A leucine on one strand of a DUF2845 domain-containing protein from Pseudomonadaceae offers a binder two kinds of chemistry: a greasy side chain to lean on and a backbone that can form hydrogen bonds. This protein is our target, and the binder is a 116-residue nanobody.

Target sequence: MSPRPLLLLLLLATGTSQAASLRCGSALVSTGSTTHEVRGKCGDPLSVTPLGERQVTDGYGYRQVEFVEEWAYGPWNGMLYFLTFRGGRLDQVDSKRAN

Starting nanobody: EVQLVESGGGLVQAGGSLRLSCAASGSISSIWVMGWYRQAPGKQRVVVASISDDGNIKYSNSVKGRFTISRDNAKNTVYLQMNSLKPEDTAVYYCWLLDYSLNLYWGQGTQVTVSS

Modelled complex:
């Protein structure tokens, strides 16, 4: 199996770059934003919940550890927003309607 | 069902202080976040402060340094100590509660009026 098909699979993984974003008043934060940037634009969160560690495999096959945490924002018009940070950078925004 | 009862509002001169309380009662499961919003006439409800069950605290920039939020988990009660009050703090203050099932409850509000 040639190494070129594996390189194509890695490029397709970058195609999931549909940015998760959150509007905080007039400001926008998106995937890659640091915790400092998000707090500056969106203010303090409702909560910061450590979710533990994620294993990330480097180019030598060693597992590296990345802290994962979840920040919550809202309620804004009945909506709650859950921001997942990996290694201090925004990775995902989930929204949920409050009951 | 959960009920929230605010108290401590009233009329106060600028520079004065008030302490708001909000007690939750009823069929209360695990409370996650308790907090305060306020609504000035003709304006949207806006955040004032919140406190989570593990002690994470949020303040709006307009109240940092002047207001202090705290909670008594044994009494299911949240407090807002409001110092150095300004006329722009005049609003109806609403207590709110969010449990771990994402049920959101609101109090009926208490009027705070700060005269110049």
């Amino acid at each position: 199996m040639s190494p070129r098909p594996l390189l194509l699979l890695l490029l397709l993984a970058t195609g999931t770059s549909q940015a998760a974003s959150l509007r905080c008043g007039s400001a926008l934060v998106s995937t890659g934003s640091t915790t400092h940037e998000v707090r500056g634009k969106c203010g303090d969160p409702l909560s910061v919940t450590p979710l533990g560690e994620r294993q990330v495999t480097d180019g030598y096959g060693y597992r590296q550890v990345e802290f994962v945490e979840e920040w919550a924002y809202g309620p804004w018009n009945g909506m709650l927003y859950f921001l997942t940070f990996r290694g201090g950078r925004l990775d995902q925004v989930d929204s949920k309607r409050a009951n | 069902e959960v009920q929230l009862v605010e108290s401590g509002g009233g009329l106060v001169q600028a520079g004065g202080s008030l302490r708001l309380s909000c007690a939750a009662s009823g069929s209360i499961s695990s409370i996650w976040v308790m907090g305060w919003y306020r609504q000035a006439p003709g304006k949207q409800r806006v955040v004032v402060a919140s406190i989570s069950d593990d002690g994470n605290i949020k303040y709006s920039n307009s109240v940092k340094g002047r207001f202090t939020i705290s909670r008594d988990n044994a009494k299911n009660t949240v407090y807002l100590q409001m110092n150095s009050l300004k006329p722009e703090d005049t609003a109806v203050y609403y207590c709110w509660l969010l449990d771990y099932s994402l049920n959101l409850y609101w109090g009926q509000g208490t009027q705070v009026t700060v005269s110049s």

All the structures and outcomes here come from models, and none has been checked by experiment. Residues are numbered sequentially along each chain, without an antibody numbering scheme.

That leucine is the target's Leu46, and the nanobody initially touches it with Val33 in CDR1 and Trp96 in CDR3. CDR2 lies along the target's Asp44 to Ser47, while CDR3 also reaches its Pro75, Leu80 and terminal Asn99. The starting design is the first running best, and each trial makes its changes to the running best of the moment.

Trial 1, Trp32→Arg + Ser101→Glu + Leu104→Trp, is predicted to impair binding severely. Trp32 had rested on the target's Ser47, Ala72 and Phe82, Leu104 on its Pro75 and Ala98, and the backbones at 101 and 104 bonded to its Asn99. The variant has no reliable modelled position, so its contacts cannot tell us which change is responsible.

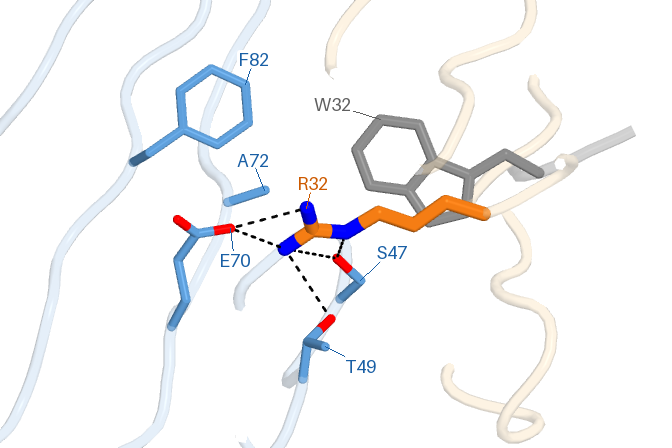
Trp32→Arg near the target's Ser47, Glu70 and Phe82, with the old side chain gray, the new one orange and target residues blue. Throughout, dashed lines are the polar contacts of just the one model drawn; the discussion ignores those that don't recur across predictions.

Trial 2 brings Asp54→Phe + Leu98→Pro + Leu102→His, and predicted binding falls sharply. Asp54 only grazed the target, but both leucines sat against its Leu80. No convincing complex emerges, perhaps because proline constrains CDR3 and histidine is a more polar partner for that patch.

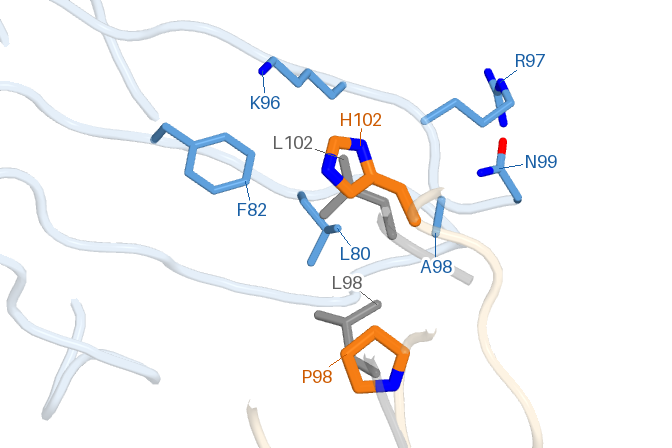
Leu102→His and Leu98→Pro, overlaid on the earlier pose, near the target's Leu80, Lys96 and Asn99.

In trial 3, Trp32→Arg + Ser52→Thr + Leu104→Trp is predicted to impair binding heavily. Arg32 forms a salt bridge with the target's Glu70, and Trp104 covers its Leu46, Pro75 and Leu80. But the nanobody shifts, losing hydrogen bonds from Tyr37, Asn56 and position 104 and bringing Lys58 close to the target's similarly charged Arg39. Those costs seem to outweigh the gains.

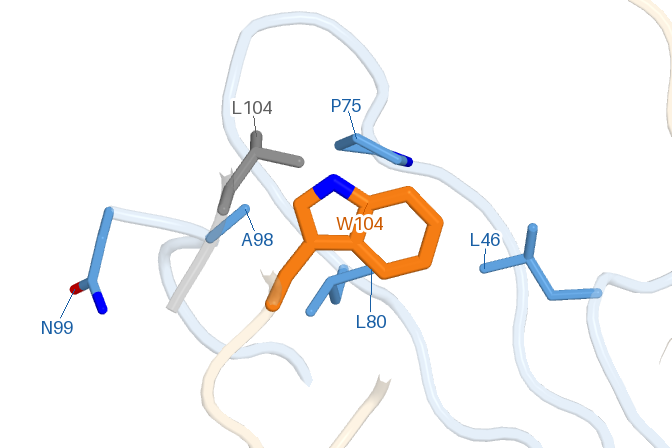
Leu104→Trp among the target's Leu46, Pro75, Leu80 and Asn99.

Trial 4 pairs Trp96→Tyr + Leu104→Trp, with a large predicted loss of binding. Both original residues touched the target's Pro75, and Trp96 also met its Leu46. Resizing them together may upset that fit, though the model gives no dependable structure to check.

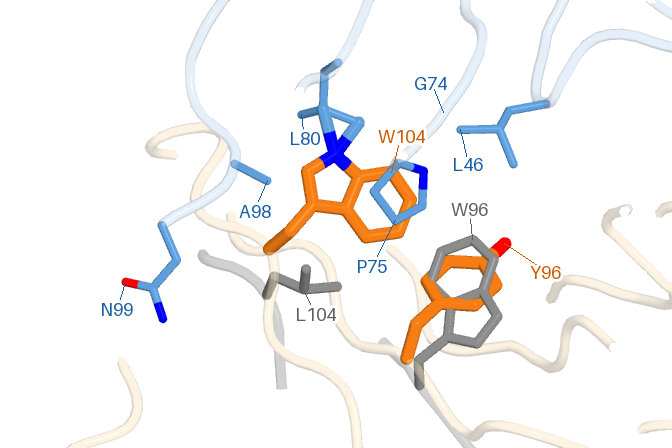
Leu104→Trp and Trp96→Tyr near the target's Leu46, Pro75 and Leu80.

Trial 5, Ser52→Thr + Asn56→Ser + Lys58→Tyr, is predicted to improve binding. Lys58 had bonded to the backbone of the target's Asp44; Tyr58 hydrogen-bonds to that residue and lies against it, Pro45 and Val48. Thr52 and Ser56 make only glancing contact, and Asn56's bonds to the target backbone are gone. The nanobody moves, giving up Lys64's salt bridge with the target's Asp44 while its Tyr37 settles on the target's Leu46. Removing a positive charge near the target's Arg39 may help, but the effects cannot be separated. All three changes carry forward.

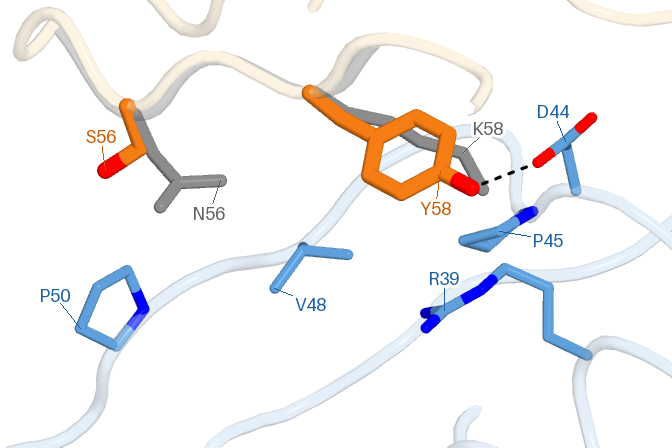
Lys58→Tyr and Asn56→Ser, with the old binder overlaid on the new pose, near the target's Arg39, Asp44, Pro45 and Val48.

With Ser50→Met + Leu98→Val + Leu102→Tyr, trial 6 is predicted to impair binding greatly. In the running best, Ser50 hydrogen-bonds to the backbone of the target's Leu46, which methionine's side chain cannot do in the same way. Both leucines on the target's Leu80 change too, and the variant's placement is uncertain.

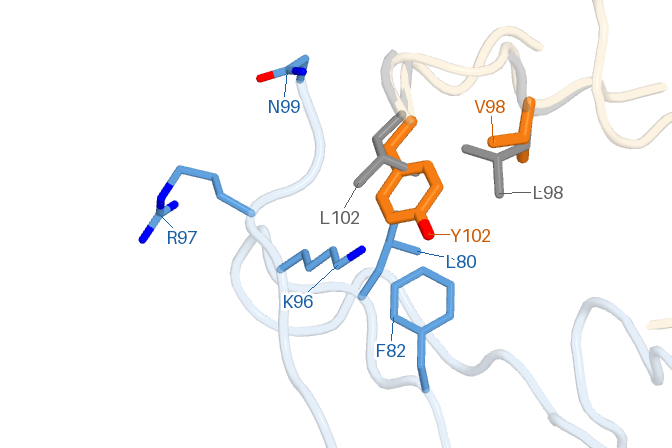
Leu102→Tyr and Leu98→Val, overlaid on the earlier pose, near the target's Leu80, Phe82 and Lys96.

Trial 7, Ser56→Asn + Leu102→Arg, leaves predicted binding about the same. Asn56 rests on the target's Pro50, and Arg102 pairs with its Glu70 while lying along Phe82 and Lys96. In exchange, CDR3 loses packing on the target's Leu80 and the backbone bonds from 101 and 102 to its Asn99. The trade looks even, and neither change is kept.

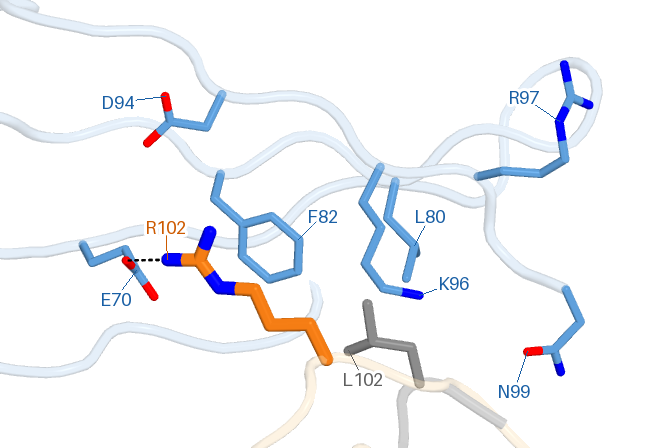
Leu102→Arg among the target's Glu70, Leu80, Phe82 and Lys96.

For trial 8, Val33→Ile + Tyr58→Leu + Leu104→Trp, the model predicts essentially no change in binding. Ile33 meets the target's Ser47 as valine did. Trp104 adds contact with the target's Leu46 and a backbone bond to its Asn99, but Leu58 retains only the target's Pro45, and the nanobody's Tyr37 and Val47 come off Leu46. Gains and losses may cancel, and the running best stands.

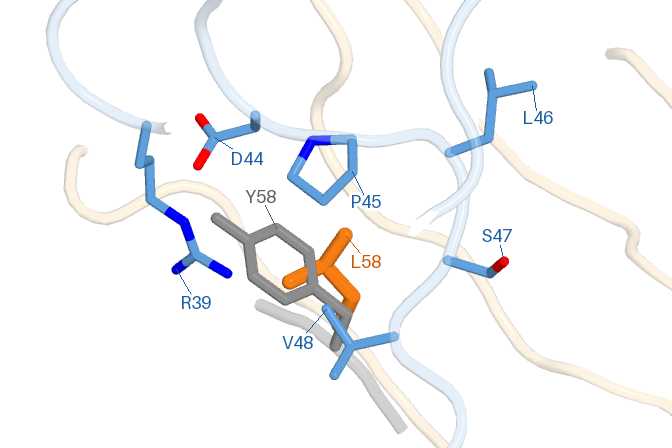
Tyr58→Leu beside the target's Asp44, Pro45 and Val48.

Trial 9 tries Ser50→Leu + Leu98→Gln + Leu102→Met, which is predicted to impair binding badly. No trustworthy arrangement appears. Plausible costs are the missing Ser50 hydroxyl and a polar glutamine placed against the target's hydrophobic Leu80.

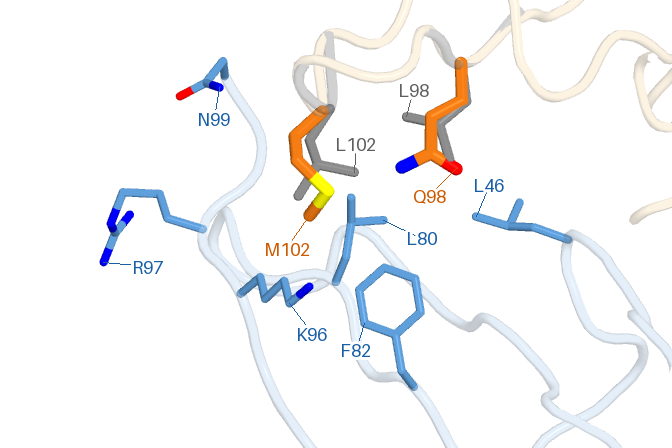
Leu102→Met and Leu98→Gln, overlaid on the earlier pose, near the target's Leu80, Phe82 and Lys96.

Trial 10, Thr52→Val + Ser56→Gly + Trp96→Phe, also brings a steep predicted decline in binding. Thr52 and Ser56 scarcely touched the target, while Trp96 lay on its Leu46. Phenylalanine is smaller, and glycine may loosen CDR2, but without a credible complex the cause stays open.

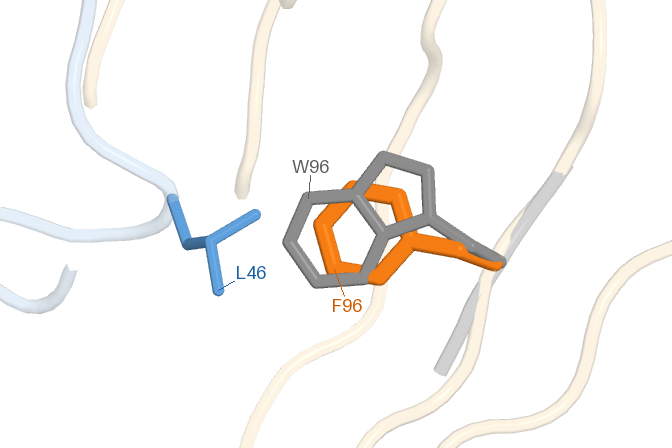
Trp96→Phe, overlaid on the earlier pose, beside the target's Leu46.

In trial 11, Tyr58→Asn + Ser101→Gly + Leu102→Gly is predicted to impair binding substantially. Asn58 swaps the hydrogen bond to the target's Asp44 for bonds to its Arg39 and Pro45 backbone. The glycines, however, merely brush the target and no longer bond to its Asn99, and Leu98 leaves the target's Leu80. A stripped, more flexible CDR3 is the likely problem.

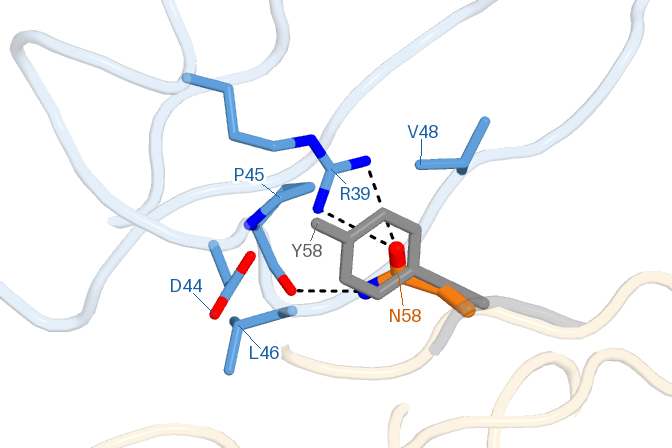
Tyr58→Asn near the target's Arg39, Asp44, Pro45 and Val48.

Trial 12 combines Val33→Gln + Leu98→Phe + Leu104→Ser, and expected binding drops a long way. The old residues rested on the target's Ser47, Leu80 and Pro75, respectively. Two of these nonpolar side chains turn polar and the other grows bulkier, which may explain why the model cannot place the variant with confidence.

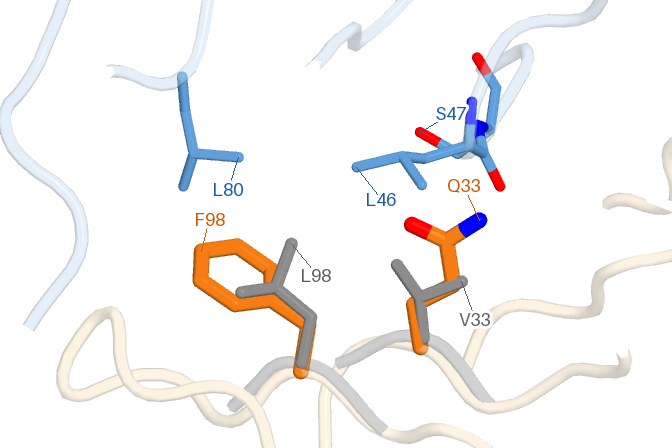
Val33→Gln and Leu98→Phe, overlaid on the earlier pose, near the target's Leu46, Ser47 and Leu80.

Trial 13, Trp32→Arg + Trp96→Tyr, is predicted to improve binding. Arg32 keeps tryptophan's contact with the target's Phe82 and adds a salt bridge to its Glu70. Tyr96 stays on the target's Leu46 and now hydrogen-bonds to its backbone. The nanobody's Ser60 also bonds to the target's Asp44, although Tyr37 and Leu98 lose packing. Each new side chain thus keeps a nonpolar contact while gaining a polar one. Both appeared in unsuccessful trials, so the accompanying changes seem to matter. Both now join the running best.

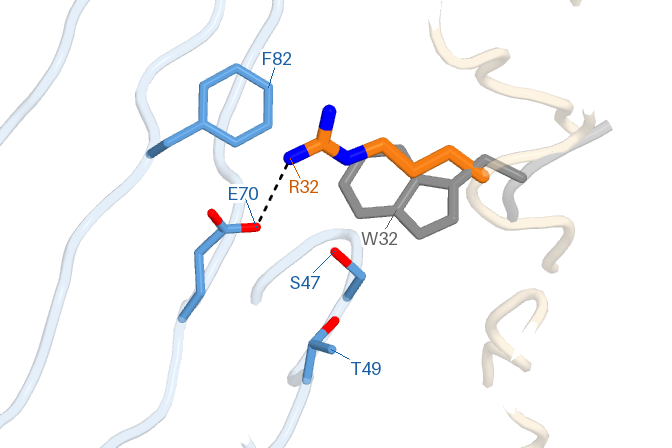
Trp32→Arg near the target's Glu70 and Phe82.

Tyr58→Asp + Ser101→Glu + Leu104→Trp, in trial 14, is predicted to improve binding further. Asp58 gives up tyrosine's contacts with the target's Asp44 and Pro45 but forms a salt bridge with its Arg39, despite the like charge of Asp44 nearby. Glu101 keeps serine's backbone bond to the target's Asn99. Trp104 extends from the target's Pro75 onto Leu46 and adds a backbone bond to Asn99, while Leu98 returns to the target's Leu80. Charge pairing and broader packing may both contribute, and all three changes are kept.

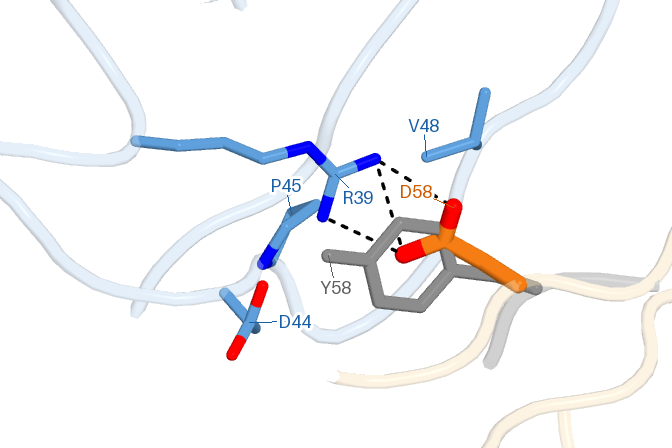
Tyr58→Asp near the target's Arg39, Asp44 and Val48.

Trial 15 makes Arg32→Phe + Glu101→Tyr + Asn103→Tyr, at a heavy predicted cost to binding. Phenylalanine cannot reproduce the salt bridge to the target's Glu70, and the tyrosines add bulk where CDR3 meets its Asn99. With no reliable structure, either explanation is tentative.

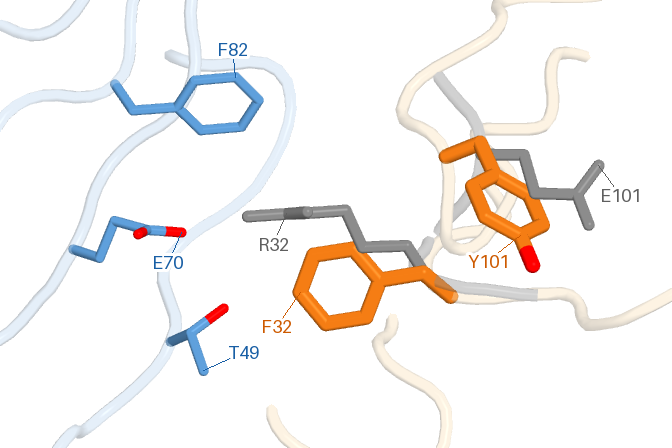
Arg32→Phe and Glu101→Tyr, overlaid on the earlier pose, with the target's Thr49, Glu70 and Phe82.

Trial 16, Ser50→Leu + Leu102→Met, is predicted to impair binding severely and again yields no convincing complex. This repeats part of trial 9 with Leu98 intact. Methionine is a fairly mild substitute for the leucine on the target's Leu80, Phe82 and Lys96, so suspicion leans toward the loss of Ser50's hydrogen bond, though that change is not isolated.

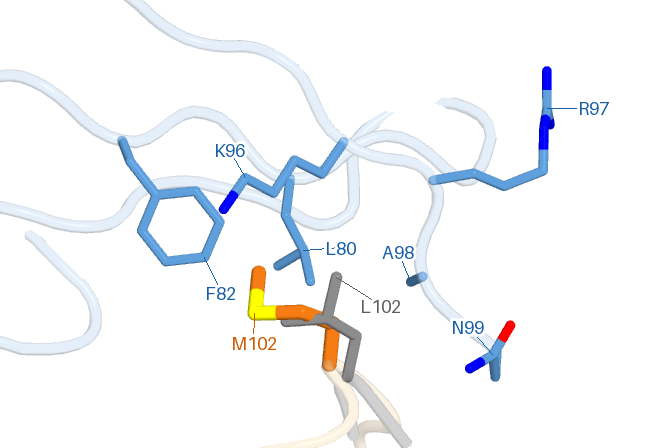
Leu102→Met, overlaid on the earlier pose, near the target's Leu80, Phe82 and Lys96.

In trial 17, Arg32→Trp + Val33→Ile + Asp58→Leu produces a large predicted setback in binding. All three new side chains find packing, with Trp32 on the target's Phe82, Ile33 on its Leu46 and Ser47, and Leu58 on its Pro45, Ser47 and Val48. Yet the salt bridges to the target's Glu70 and Arg39 vanish, as do the hydrogen bonds from Ser60 and Tyr96. Extra hydrophobic contact appears a poor replacement.

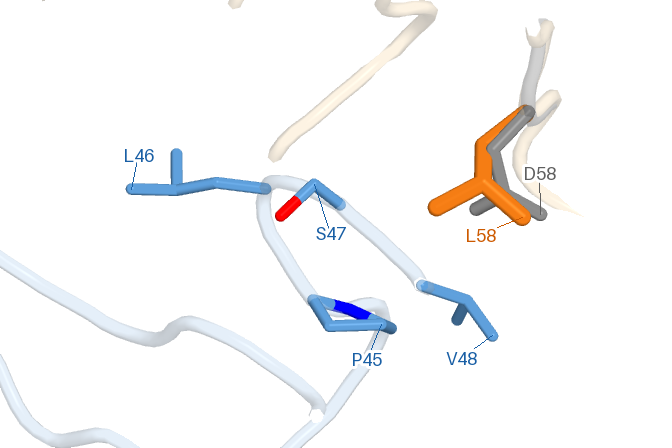
Asp58→Leu, with the old binder overlaid on the new pose, near the target's Pro45, Ser47 and Val48.

Trial 18, Ser50→Arg + Thr52→Ser + Leu102→Ile, is predicted to impair binding greatly. Arg50 bonds to the backbone of the target's Pro45 instead of Leu46 and sits near its Arg39, where repulsion is likely. Ser52 remains peripheral. The nanobody shifts, and Ile102 keeps the target's Phe82 and Lys96 but loses Leu80 and the bond to Asn99.

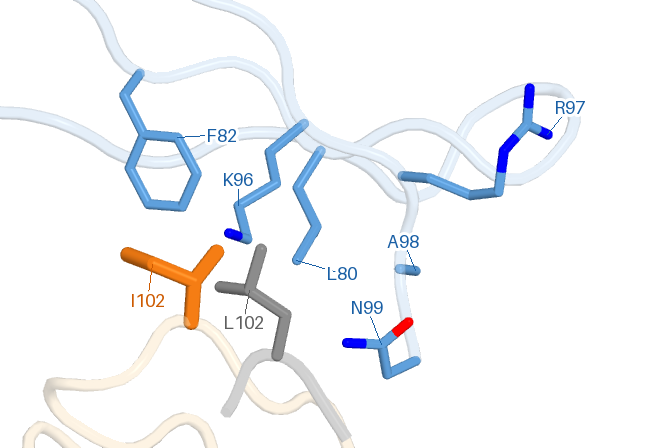
Leu102→Ile near the target's Leu80, Phe82, Lys96 and Asn99.

Trial 19 introduces Arg32→Glu + Tyr96→Ile + Leu102→Trp, and predicted binding is far weaker. The variant cannot be placed reliably, but the chemistry suggests reasons. Glu32 would face the target's negative Glu70, Ile96 has no hydroxyl for the target's Leu46 backbone, and Trp102 may crowd the space leucine filled.

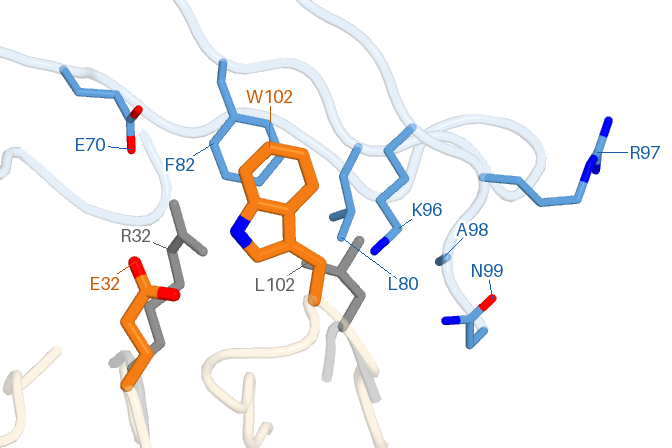
Leu102→Trp and Arg32→Glu near the target's Glu70, Leu80, Phe82 and Lys96.

The overall best is the design from trial 14, with a confidently modelled interface and much better predicted binding than the start. It carries Trp32→Arg + Ser52→Thr + Asn56→Ser + Lys58→Asp + Trp96→Tyr + Ser101→Glu + Leu104→Trp.

Final nanobody: EVQLVESGGGLVQAGGSLRLSCAASGSISSIRVMGWYRQAPGKQRVVVASITDDGSIDYSNSVKGRFTISRDNAKNTVYLQMNSLKPEDTAVYYCYLLDYELNWYWGQGTQVTVSS

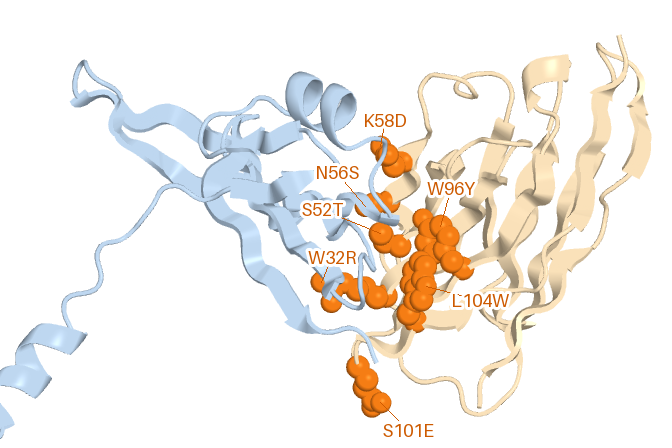
The whole final complex, with the target pale blue, the binder pale orange and side chains that differ from the start as orange spheres.

The predictions favor a binder that satisfies both sides of the target's Leu46. A small Ser50 and an aromatic Tyr96 hydrogen-bond to its backbone, while Val47, Tyr96 and Trp104 pack against it, the last also covering the target's Pro75. Leucines at 98 and 102 suit the target's Leu80 patch, and the CDR3 backbone bonds to its Asn99. Around these, the models favor matched charges: Arg32 for the target's Glu70 and Asp58 for its Arg39.

They disfavor bulky replacements for Ser50, positive charge near the target's Arg39, glycine or proline in the contacting stretch of CDR3, and trading the salt bridges for hydrophobic packing. Since every change came with others, these are preferences for combinations, and Arg32, Tyr96 and Trp104 were predicted to pay off only in designs that already had the altered CDR2.